User: The target is a LytR/AlgR family response regulator transcription factor from Cytophagales, possibly just one domain of it.
Target sequence: MKVAIHPGTRNSYSEFQLQSVARHLNLPDIVLPFWGQRRKIPAYRITWLEGKGNYTVVHFSDGSEMIVSLTLKKLEGRLPSEIFVRPHKKSIINLLYLQEIRTGKSVSICLANGNEIEVSRRKTTQFMKLVVAFQQEFLPLTMPYAMA
Starting antibody Fv: VH: EVQLVESGPALVKPTQTLTLTCSFSGFSLSTSDIIISWIRQPPGKALEWLALILFNPNFEYITYSSSLKTRLTISKDTSKSQVVLTMTNMDPVDTATYYCARIFLDPETGTIAFDLWGRGTLVTVSS VL: QPVLTQPPSASGTPGQRVTISCSGSSSFSRDSLMSWYQQVPGTAPKLLIYGNNQRASGVPDRFSGSKSATSASLAISGLQSEDEADYYCAAFDFGRGSQWVFGGGTKLTVL

The predicted pose of the binder on its target:
């Protein structure tokens, strides 16, 4: 069974909507030791993080990626928990890019970029609670379809 | 002492696949992350990056030059202490000296650089 | 195509200070950590500077690096005849598929 996160709209927020979410949630910019770079990154630019042993690949909304020499465990504590969740030992996702939840024998999610991420069975209940809480807080911020 | 040595054919015909090997020594494969890159330089021209592979016994990460990625494959053979690059559909414009190099990474700052280079191997693509 | 631009040549006399520039688009080079390489003709490149301004082991103090917004510089003070070489800047660009970019190189002549 497929559950769309934003019924009646595409799971694609405008830059203005993303900035509004960041201001409302008081999200800090993220500073990580990216390979070859020194900059602050708005949290809404990161779509998901992929664990590779002692390294993590950080995926961005423009389709680019960067590497840090930190584990997902270490990164989890440096990311705003309002929008970043760890549904699996190898993945941290940004709820702003959650397009679809698929249920069946196991739970998986689909991000706006087409990636499918497994949700571990142990984490399913808490993950679903976080998604509901996020939608309740986030929908008013996006108001693109709130008033008819 | 840490060393990198490139090997491969000196001459390749157009359309053939080039296979290059970077043999490395002085690295601890069981305890060290290894990052090896290939760079080429046509005669009298600038350096051009091709690919890198980061690996340890449990995982690898690979990235390619965006302009050449459909022609390139990089892989490791840890039993032989080698990194292998293949490049398909060779053309005379691919004539170059091919280098393998190690990437130094400072995990605290994210600083990266090519800190060790092989001496290079010239590959000529002729008619 | 390269996004890092260097002058094709530079020159100086022994004892002079020479500066080689490396510039790129603001979106790429503002946040990039630059490295510099020396290549004596017929040899492999050698790392001089990493992290914009840190000298590699064994590199004399007369080599220095700096970076402002979109431009990096390699400076060689007290120029010597053995400094005659090609010099390349390089940076890692995540905005283009996580790839390295080299500058076009600068041929330094010591007169």
């Amino acid at each position: 069974m497929k559950v769309a996160i934003h019924p009646g709209t595409r799971n694609s927020y405008s830059e203005f909507q993303l900035q509004s979410v960041a201001r409302h949630l008081n999200l800090p910019d993220i500073v990580l030791p990216f390979w070859g770079q020194r900059r602050k990154i708005p949290a809404y630019r990161i779509t998901w993080l992929e664990g590779k042993g002692n390294y993590t690949v950080v995926h961005f909304s423009d389709g680019s990626e960067m590497i840090v020499s930190l584990t997902l465990k270490k990164l989890e504590g440096r990311l705003p928990s309002e929008i970043f969740v760890r549904p699996h030992k190898k993945s941290i996702i940004n709820l702003l890019y959650l397009q679809e939840i698929r249920t069946g024998k196991s739970v998986s999610i689909c991000l706006a970029n087409g990636n499918e991420i497994e949700v571990s069975r142990r984490k399913t209940t808490q993950f679903m609670k976080l998604v509901v809480a996020f939608q309740q807080e986030f929908l008013p911020l996006t108001m693109p379809y709130a008033m008819a | 002492e840490v060393q990198l040595v490139e090997s491969g054919p000196a001459l390749v015909k157009p359309t053939q696949t080039l296979t290059l090997t970077c043999s490395f020594s002085g690295f601890s494969l069981s305890t060290s992350d290894i990052i090896i890159s290939w760079i080429r330089q046509p005669p009298g021209k600038a350096l051009e990056w091709l690919a890198l592979i980061l690996f340890n016994p449990n995982f690898e990460y690979i990235t390619y030059s965006s302009s050449l990625k459909t022609r390139l494959t990089i892989s490791k053979d840890t039993s032989k202490s080698q990194v292998v690059l293949t490049m398909t559909n060779m053309d005379p414009v691919d004539t170059a000296t091919y280098y393998c190099a190690r990437i130094f990474l400072d995990p605290e700052t994210g600083t990266i650089a090519f800190d060790l280079w092989g001496r290079g191997t010239l590959v000529t693509v002729s008619s | 195509q390269p996004v890092l631009t260097q002058p094709p040549s530079a020159s100086g006399t022994p004892g002079q200070r020479v500066t080689i520039s490396c510039s790129g688009s603001s979106s790429f080079s503002r946040d990039s950590l630059m490295s510099w390489y020396q290549q004596v003709p017929g040899t492999a490149p050698k790392l001089l500077i990493y992290g914009n301004n840190q000298r590699a082991s064994g590199v004399p103090d007369r080599f220095s690096g700096s970076k402002s917004a979109t431009s990096a510089s390699l400076a060689i003070s007290g120029l010597q005849s053995e400094d005659e070489a090609d010099y390349y800047c390089a940076a890692f660009d995540f905005g283009r598929g996580s790839q390295w970019v080299f500058g076009g190189g600068t041929k330094l002549t010591v007169l």
How does this design sit?

Model: H: and L: mark the antibody's heavy and light chains, numbered sequentially, and target residues carry no prefix. Every structure and binding change here comes from prediction rather than experiment.

The antibody surrounds the loop residue W35 with H:I35, H:L54, H:L105, H:I112 and L:F92. H:D33 hydrogen-bonds to Y55, H:F59 lies against K52 and Y55, and H:Y61 meets I67. H:G110 and L:L33 form backbone hydrogen bonds with G36, while L:D31 makes a salt bridge with R39. This design is the first reference, and any step that improves on the reference replaces it.

User: What does L:F92→L/L:F94→N do?

Model: Predicted affinity increases, and both substitutions are kept. L:L92 still packs against W35. Where L:F94 rested on Q37 and M66, asparagine contacts W35 and M66 and hydrogen-bonds to the backbone of W35 and I67. A small amide plausibly suits this exposed backbone, though neither substitution is tested alone.

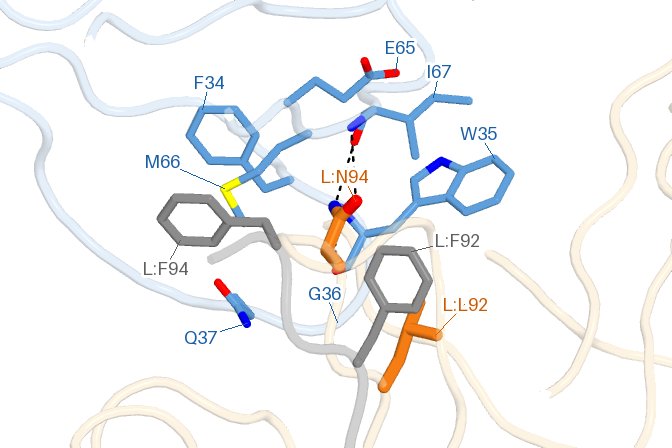
L:F92→L/L:F94→N near W35, M66 and I67, with old side chains gray, new ones orange and target residues blue. Throughout, dashed lines are the polar contacts of just the one model drawn; the text goes by what most predictions agree on, which may be fewer bonds.

User: And L:D31→Y?

Model: It ranks far lower and is dropped. L:D31 has a backbone hydrogen bond with R38 and lies against R39, whereas the variant has no reliable pose. A bulky, uncharged ring may fit poorly beside these arginines.

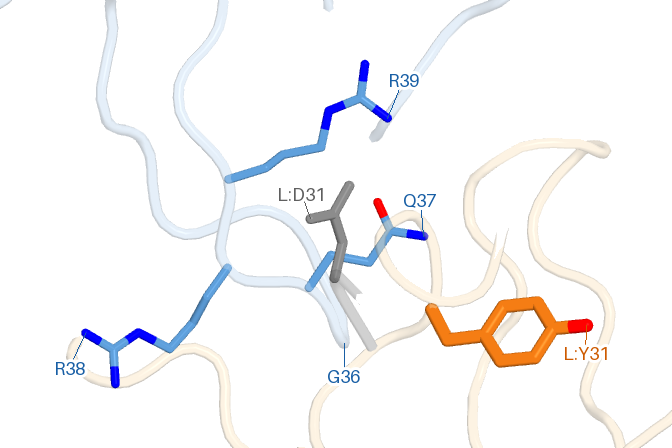
L:D31→Y laid onto the reference pose, beside R38 and R39.

User: What about H:G110→I/H:I112→V/L:S32→R/L:D93→Y?

Model: The set is predicted to be beneficial and becomes the reference. H:I110 retains glycine's backbone bond with G36 and adds packing on P33, Q37 and R38. H:V112 stays on W35. L:R32 hydrogen-bonds to Q37, which serine only grazed, and L:Y93 has no lasting contact.

The pose shifts, bringing H:E60 to K52 and H:Y61 to V57, while L:D31 lets go of R38 and R39. The isoleucine's extra packing may help, but the credit belongs to the whole set.

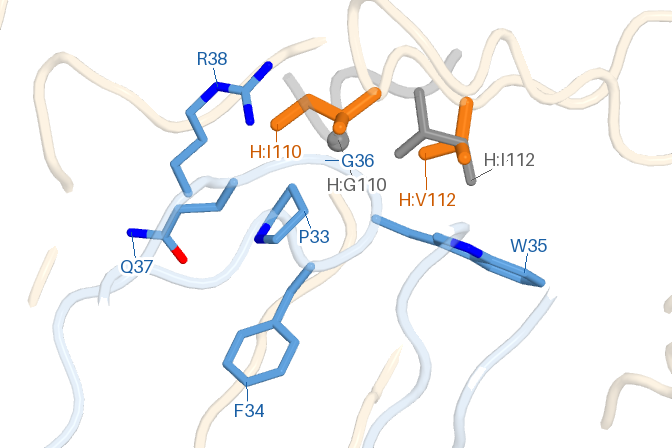
H:G110→I/H:I112→V beside the target stretch from P33 to R38.

User: How does L:R32→N/L:N94→F fare?

Model: Predicted affinity decreases, so the reference stays. L:N32 preserves the hydrogen bond to Q37. L:F94 packs against F34, W35, Q37 and M66 but cannot make asparagine's bond to the W35 backbone. That bond may be worth more than added packing, although the pair changes together.

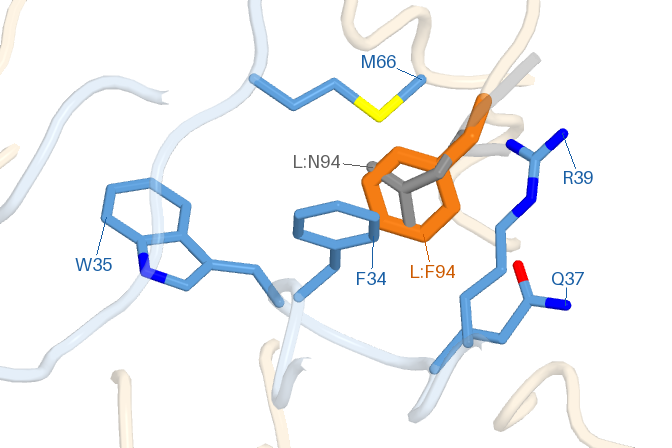
L:N94→F among F34, W35, Q37, R39 and M66.

User: What happens with L:G97→Y?

Model: It is predicted to be neutral and is not kept. Glycine only brushes S64, E65 and M66. Tyrosine settles against E65, but H:Y61 loses its own contact there, so the changes may cancel.

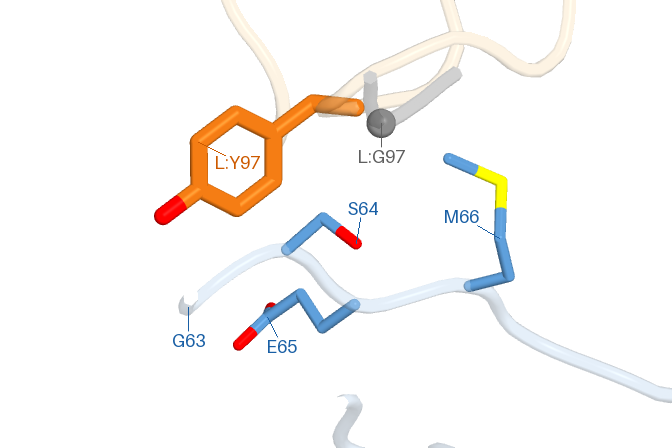
L:G97→Y beside S64, E65 and M66.

User: And H:F59→I?

Model: The ranking is about the same, and phenylalanine stays. Isoleucine covers K52 and Y55 as the ring did, suggesting that a hydrophobic side chain suffices here without being aromatic.

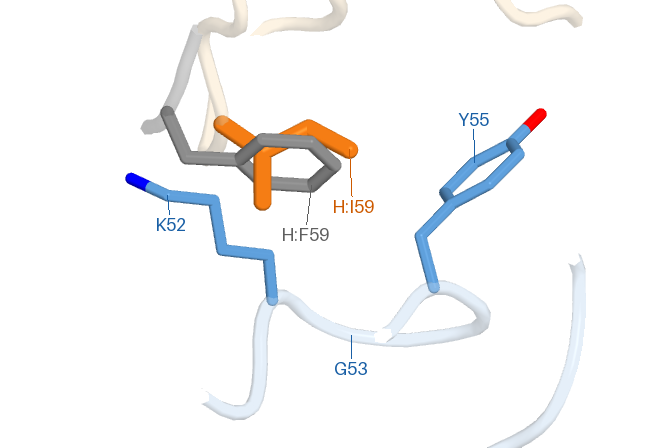
H:F59→I next to K52 and Y55.

User: What comes of L:R32→Y/L:N94→D?

Model: Predicted affinity decreases sharply, and the pair is discarded. L:Y32 trades the hydrogen bond to Q37 for packing. L:D94 gains a salt bridge with R39 but loses the F34 contact and the backbone-mediated bonds with W35 and R39. H:E108 also releases R38. Aspartate's side chain cannot donate a hydrogen bond as asparagine's can, which may explain part of the loss.

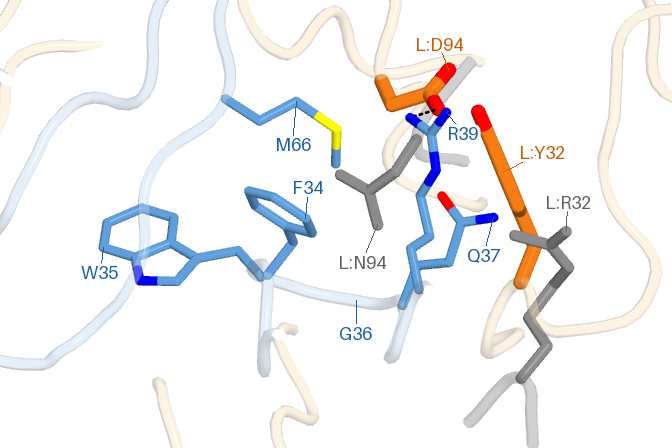
L:R32→Y/L:N94→D near F34, W35, Q37 and R39.

User: What does L:R32→T do alone?

Model: Predicted affinity is essentially unchanged, so arginine remains. Threonine gives up the hydrogen bond to Q37 and scarcely reaches the target. That bond therefore looks dispensable, which casts more suspicion on L:94 in the earlier pairs.

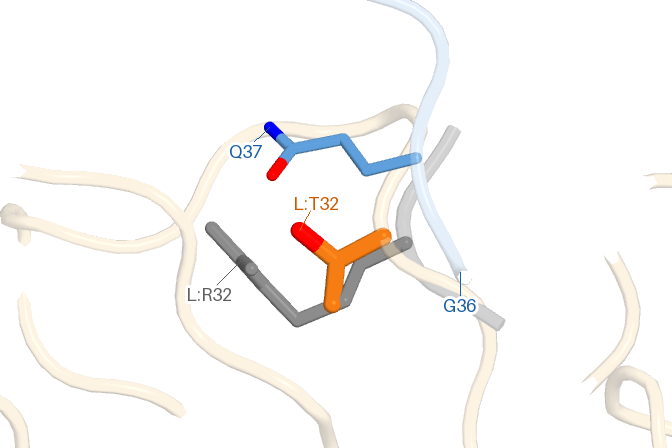
L:R32→T beside G36 and Q37.

User: And L:R30→G?

Model: This step ranks higher and is carried forward. Neither residue has a steady contact with the target, though elsewhere L:R96 gains a hydrogen bond to the D62 backbone. Glycine might let the loop relax, but the local contacts do not explain the gain.

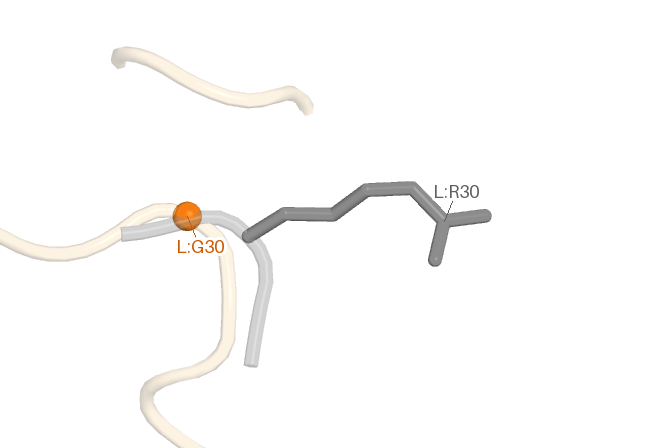
L:R30→G, with no target residue close enough to draw.

User: How about L:G95→F/L:R96→G?

Model: The pair is predicted to be strongly deleterious and is rejected. In the reference, L:G95 lies just within reach of R39 and M66, and L:R96 holds D62 through a salt bridge, packing and the bond to its backbone. The variant cannot be placed confidently. Crowding by phenylalanine or loss of the arginine could be responsible.

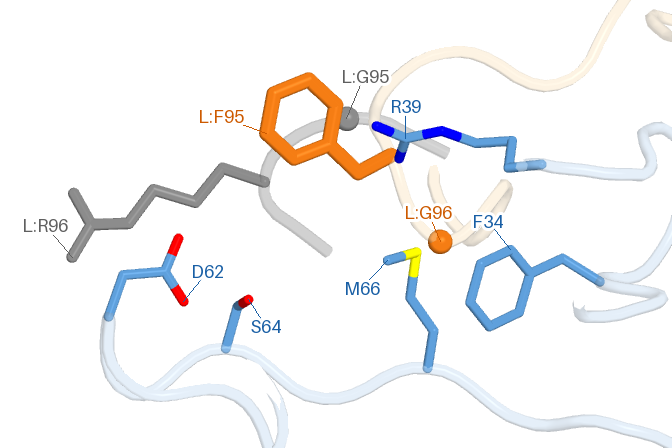
L:G95→F/L:R96→G laid onto the reference pose, near R39, D62 and M66.

User: What about L:R96→L?

Model: It ranks lower, and the reference holds. Leucine loses all of arginine's contacts with D62 and only skims S64, while H:E60 loses its bond to K52. This single substitution suggests that the acidic D62 favors a long, positively charged partner.

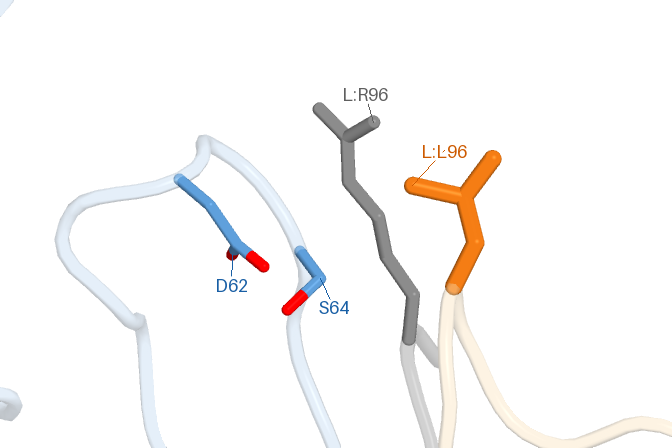
L:R96→L near D62 and S64.

User: And L:G97→E/L:S98→A?

Model: Predicted affinity decreases, so neither is adopted. Both positions make only glancing contact around E65 and M66, before and after, but L:R96 stops packing on D62. The new glutamate may be repelled by E65 or may unsettle the loop, though the alanine could also contribute.

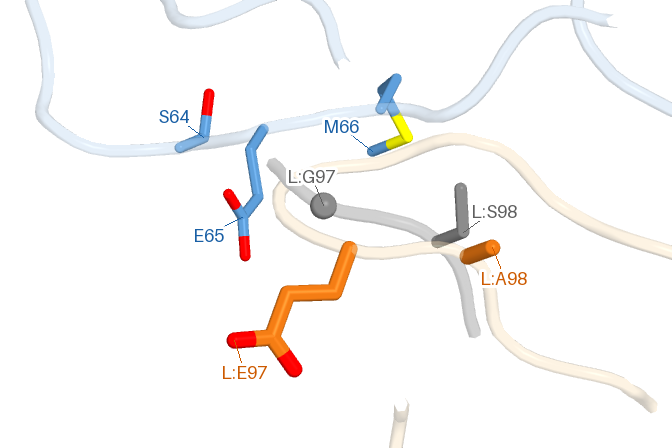
L:G97→E/L:S98→A beside S64, E65 and M66.

User: What follows from L:R32→K/L:L92→D?

Model: The variant ranks much lower and is set aside. L:K32 packs on Q37 without arginine's hydrogen bond. L:D92 gives up leucine's contact with W35 and bonds to Q37 through its own backbone. The pose moves, taking H:F59 off Y55 and H:Y61 off V57. Since L:32 tolerates threonine, the likelier cause is a charge placed in the hydrophobic lining around W35.

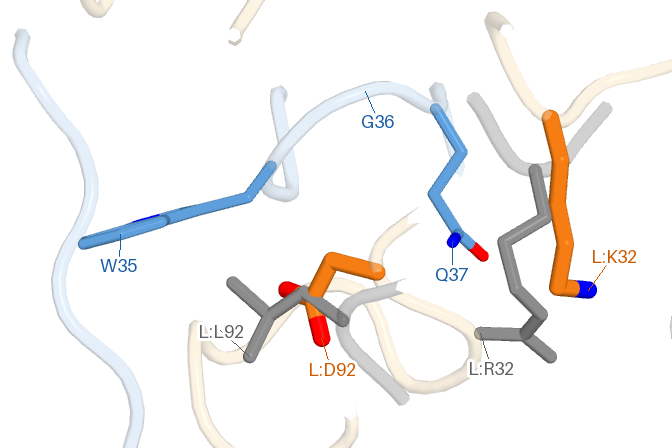
L:R32→K/L:L92→D near W35, G36 and Q37.

User: How does H:L105→D turn out?

Model: A large decrease in affinity is predicted, and leucine is retained. Aspartate replaces its packing on W35 with hydrogen bonds to W35, Y55 and S69, plus contact with Y55. Meanwhile H:L54 comes off W35, and Y55 loses both the H:D33 bond and the H:F59 contact. The new bonds apparently cannot repay the cost of burying a charge and disturbing the neighbors.

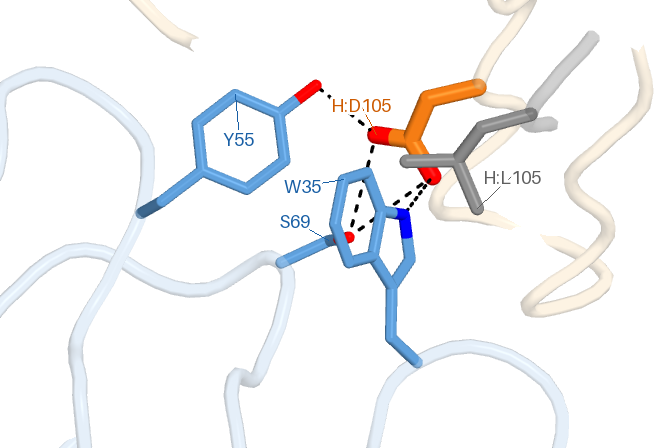
H:L105→D among W35, Y55 and S69.

User: And H:T31→S?

Model: It is predicted to be neutral and is not taken up. Neither residue engages the target steadily, so removing a methyl group presumably matters little.

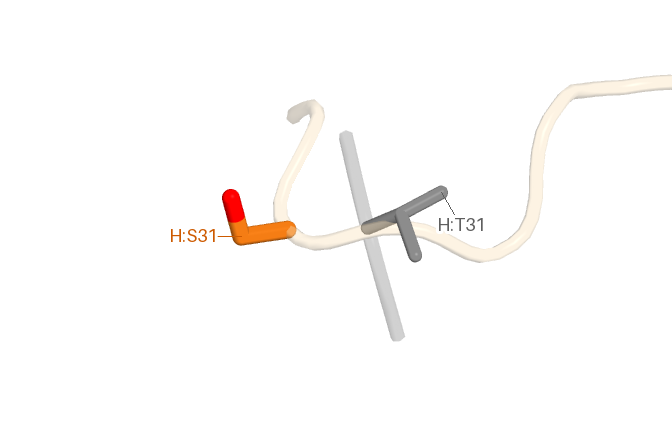
H:T31→S, with no target residue near enough to show.

User: What does H:F59→L/H:Y61→N/H:I110→N/L:R32→L do?

Model: It ranks far lower, leaving the reference unchanged. With no trustworthy pose, only the old contacts are known: H:F59 on K52 and Y55, H:Y61 on V57, E65 and I67, H:I110 along P33 and G36 to R38, and L:R32 on Q37. H:59 and L:32 each tolerate another replacement, so the polar asparagines at the two packing positions are the main suspects, though neither is isolated.

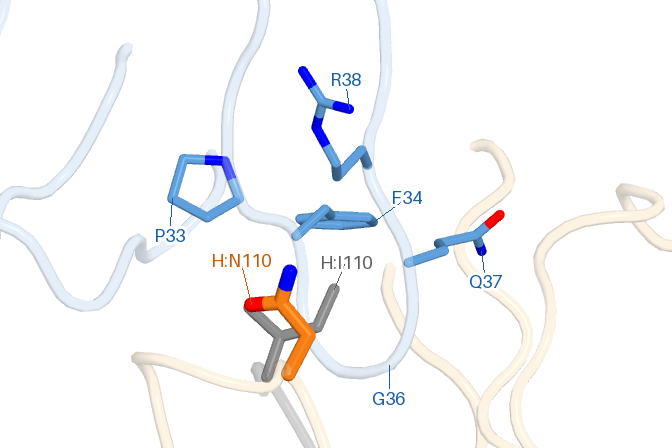
H:I110→N beside P33, G36, Q37 and R38.

User: Which design comes out best?

Model: The one carrying H:G110→I/H:I112→V/L:R30→G/L:S32→R/L:F92→L/L:D93→Y/L:F94→N. It ranks far higher than the start, and its predicted interface is moderately confident.
Its sequence is: VH: EVQLVESGPALVKPTQTLTLTCSFSGFSLSTSDIIISWIRQPPGKALEWLALILFNPNFEYITYSSSLKTRLTISKDTSKSQVVLTMTNMDPVDTATYYCARIFLDPETITVAFDLWGRGTLVTVSS VL: QPVLTQPPSASGTPGQRVTISCSGSSSFSGDRLMSWYQQVPGTAPKLLIYGNNQRASGVPDRFSGSKSATSASLAISGLQSEDEADYYCAALYNGRGSQWVFGGGTKLTVL

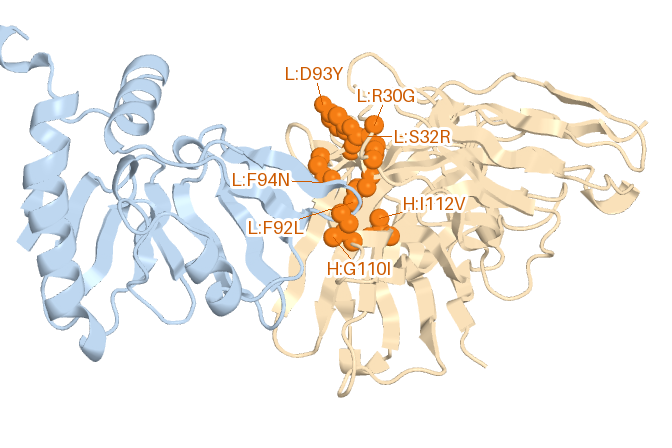
The whole final complex, with the target pale blue, the binder pale orange and side chains that differ from the start as orange spheres.

User: So what does this target want from a binder?

Model: The predictions favor a hydrophobic enclosure for W35, built from H:I35, H:L54, H:L105, H:V112 and L:L92. Beside it, H:I110 and L:L33 bond to the G36 backbone, with the isoleucine also covering neighboring residues. Y55 takes a hydrogen bond from H:D33 and nonpolar cover from phenylalanine or isoleucine at H:59, while H:Y61 spans V57, E65 and I67.

Polar side chains are favored where they have a matching partner: arginine at L:96 for D62 and, on evidence from paired substitutions, asparagine at L:94 for the W35 backbone. Glycine is preferred over arginine at L:30, for unclear reasons, and L:32 allows some variation.

The predictions argue against acidic residues around W35, tyrosine at L:31 and removal of the L:96 arginine. They also warn against counting on a new hydrogen bond or salt bridge when it displaces established packing.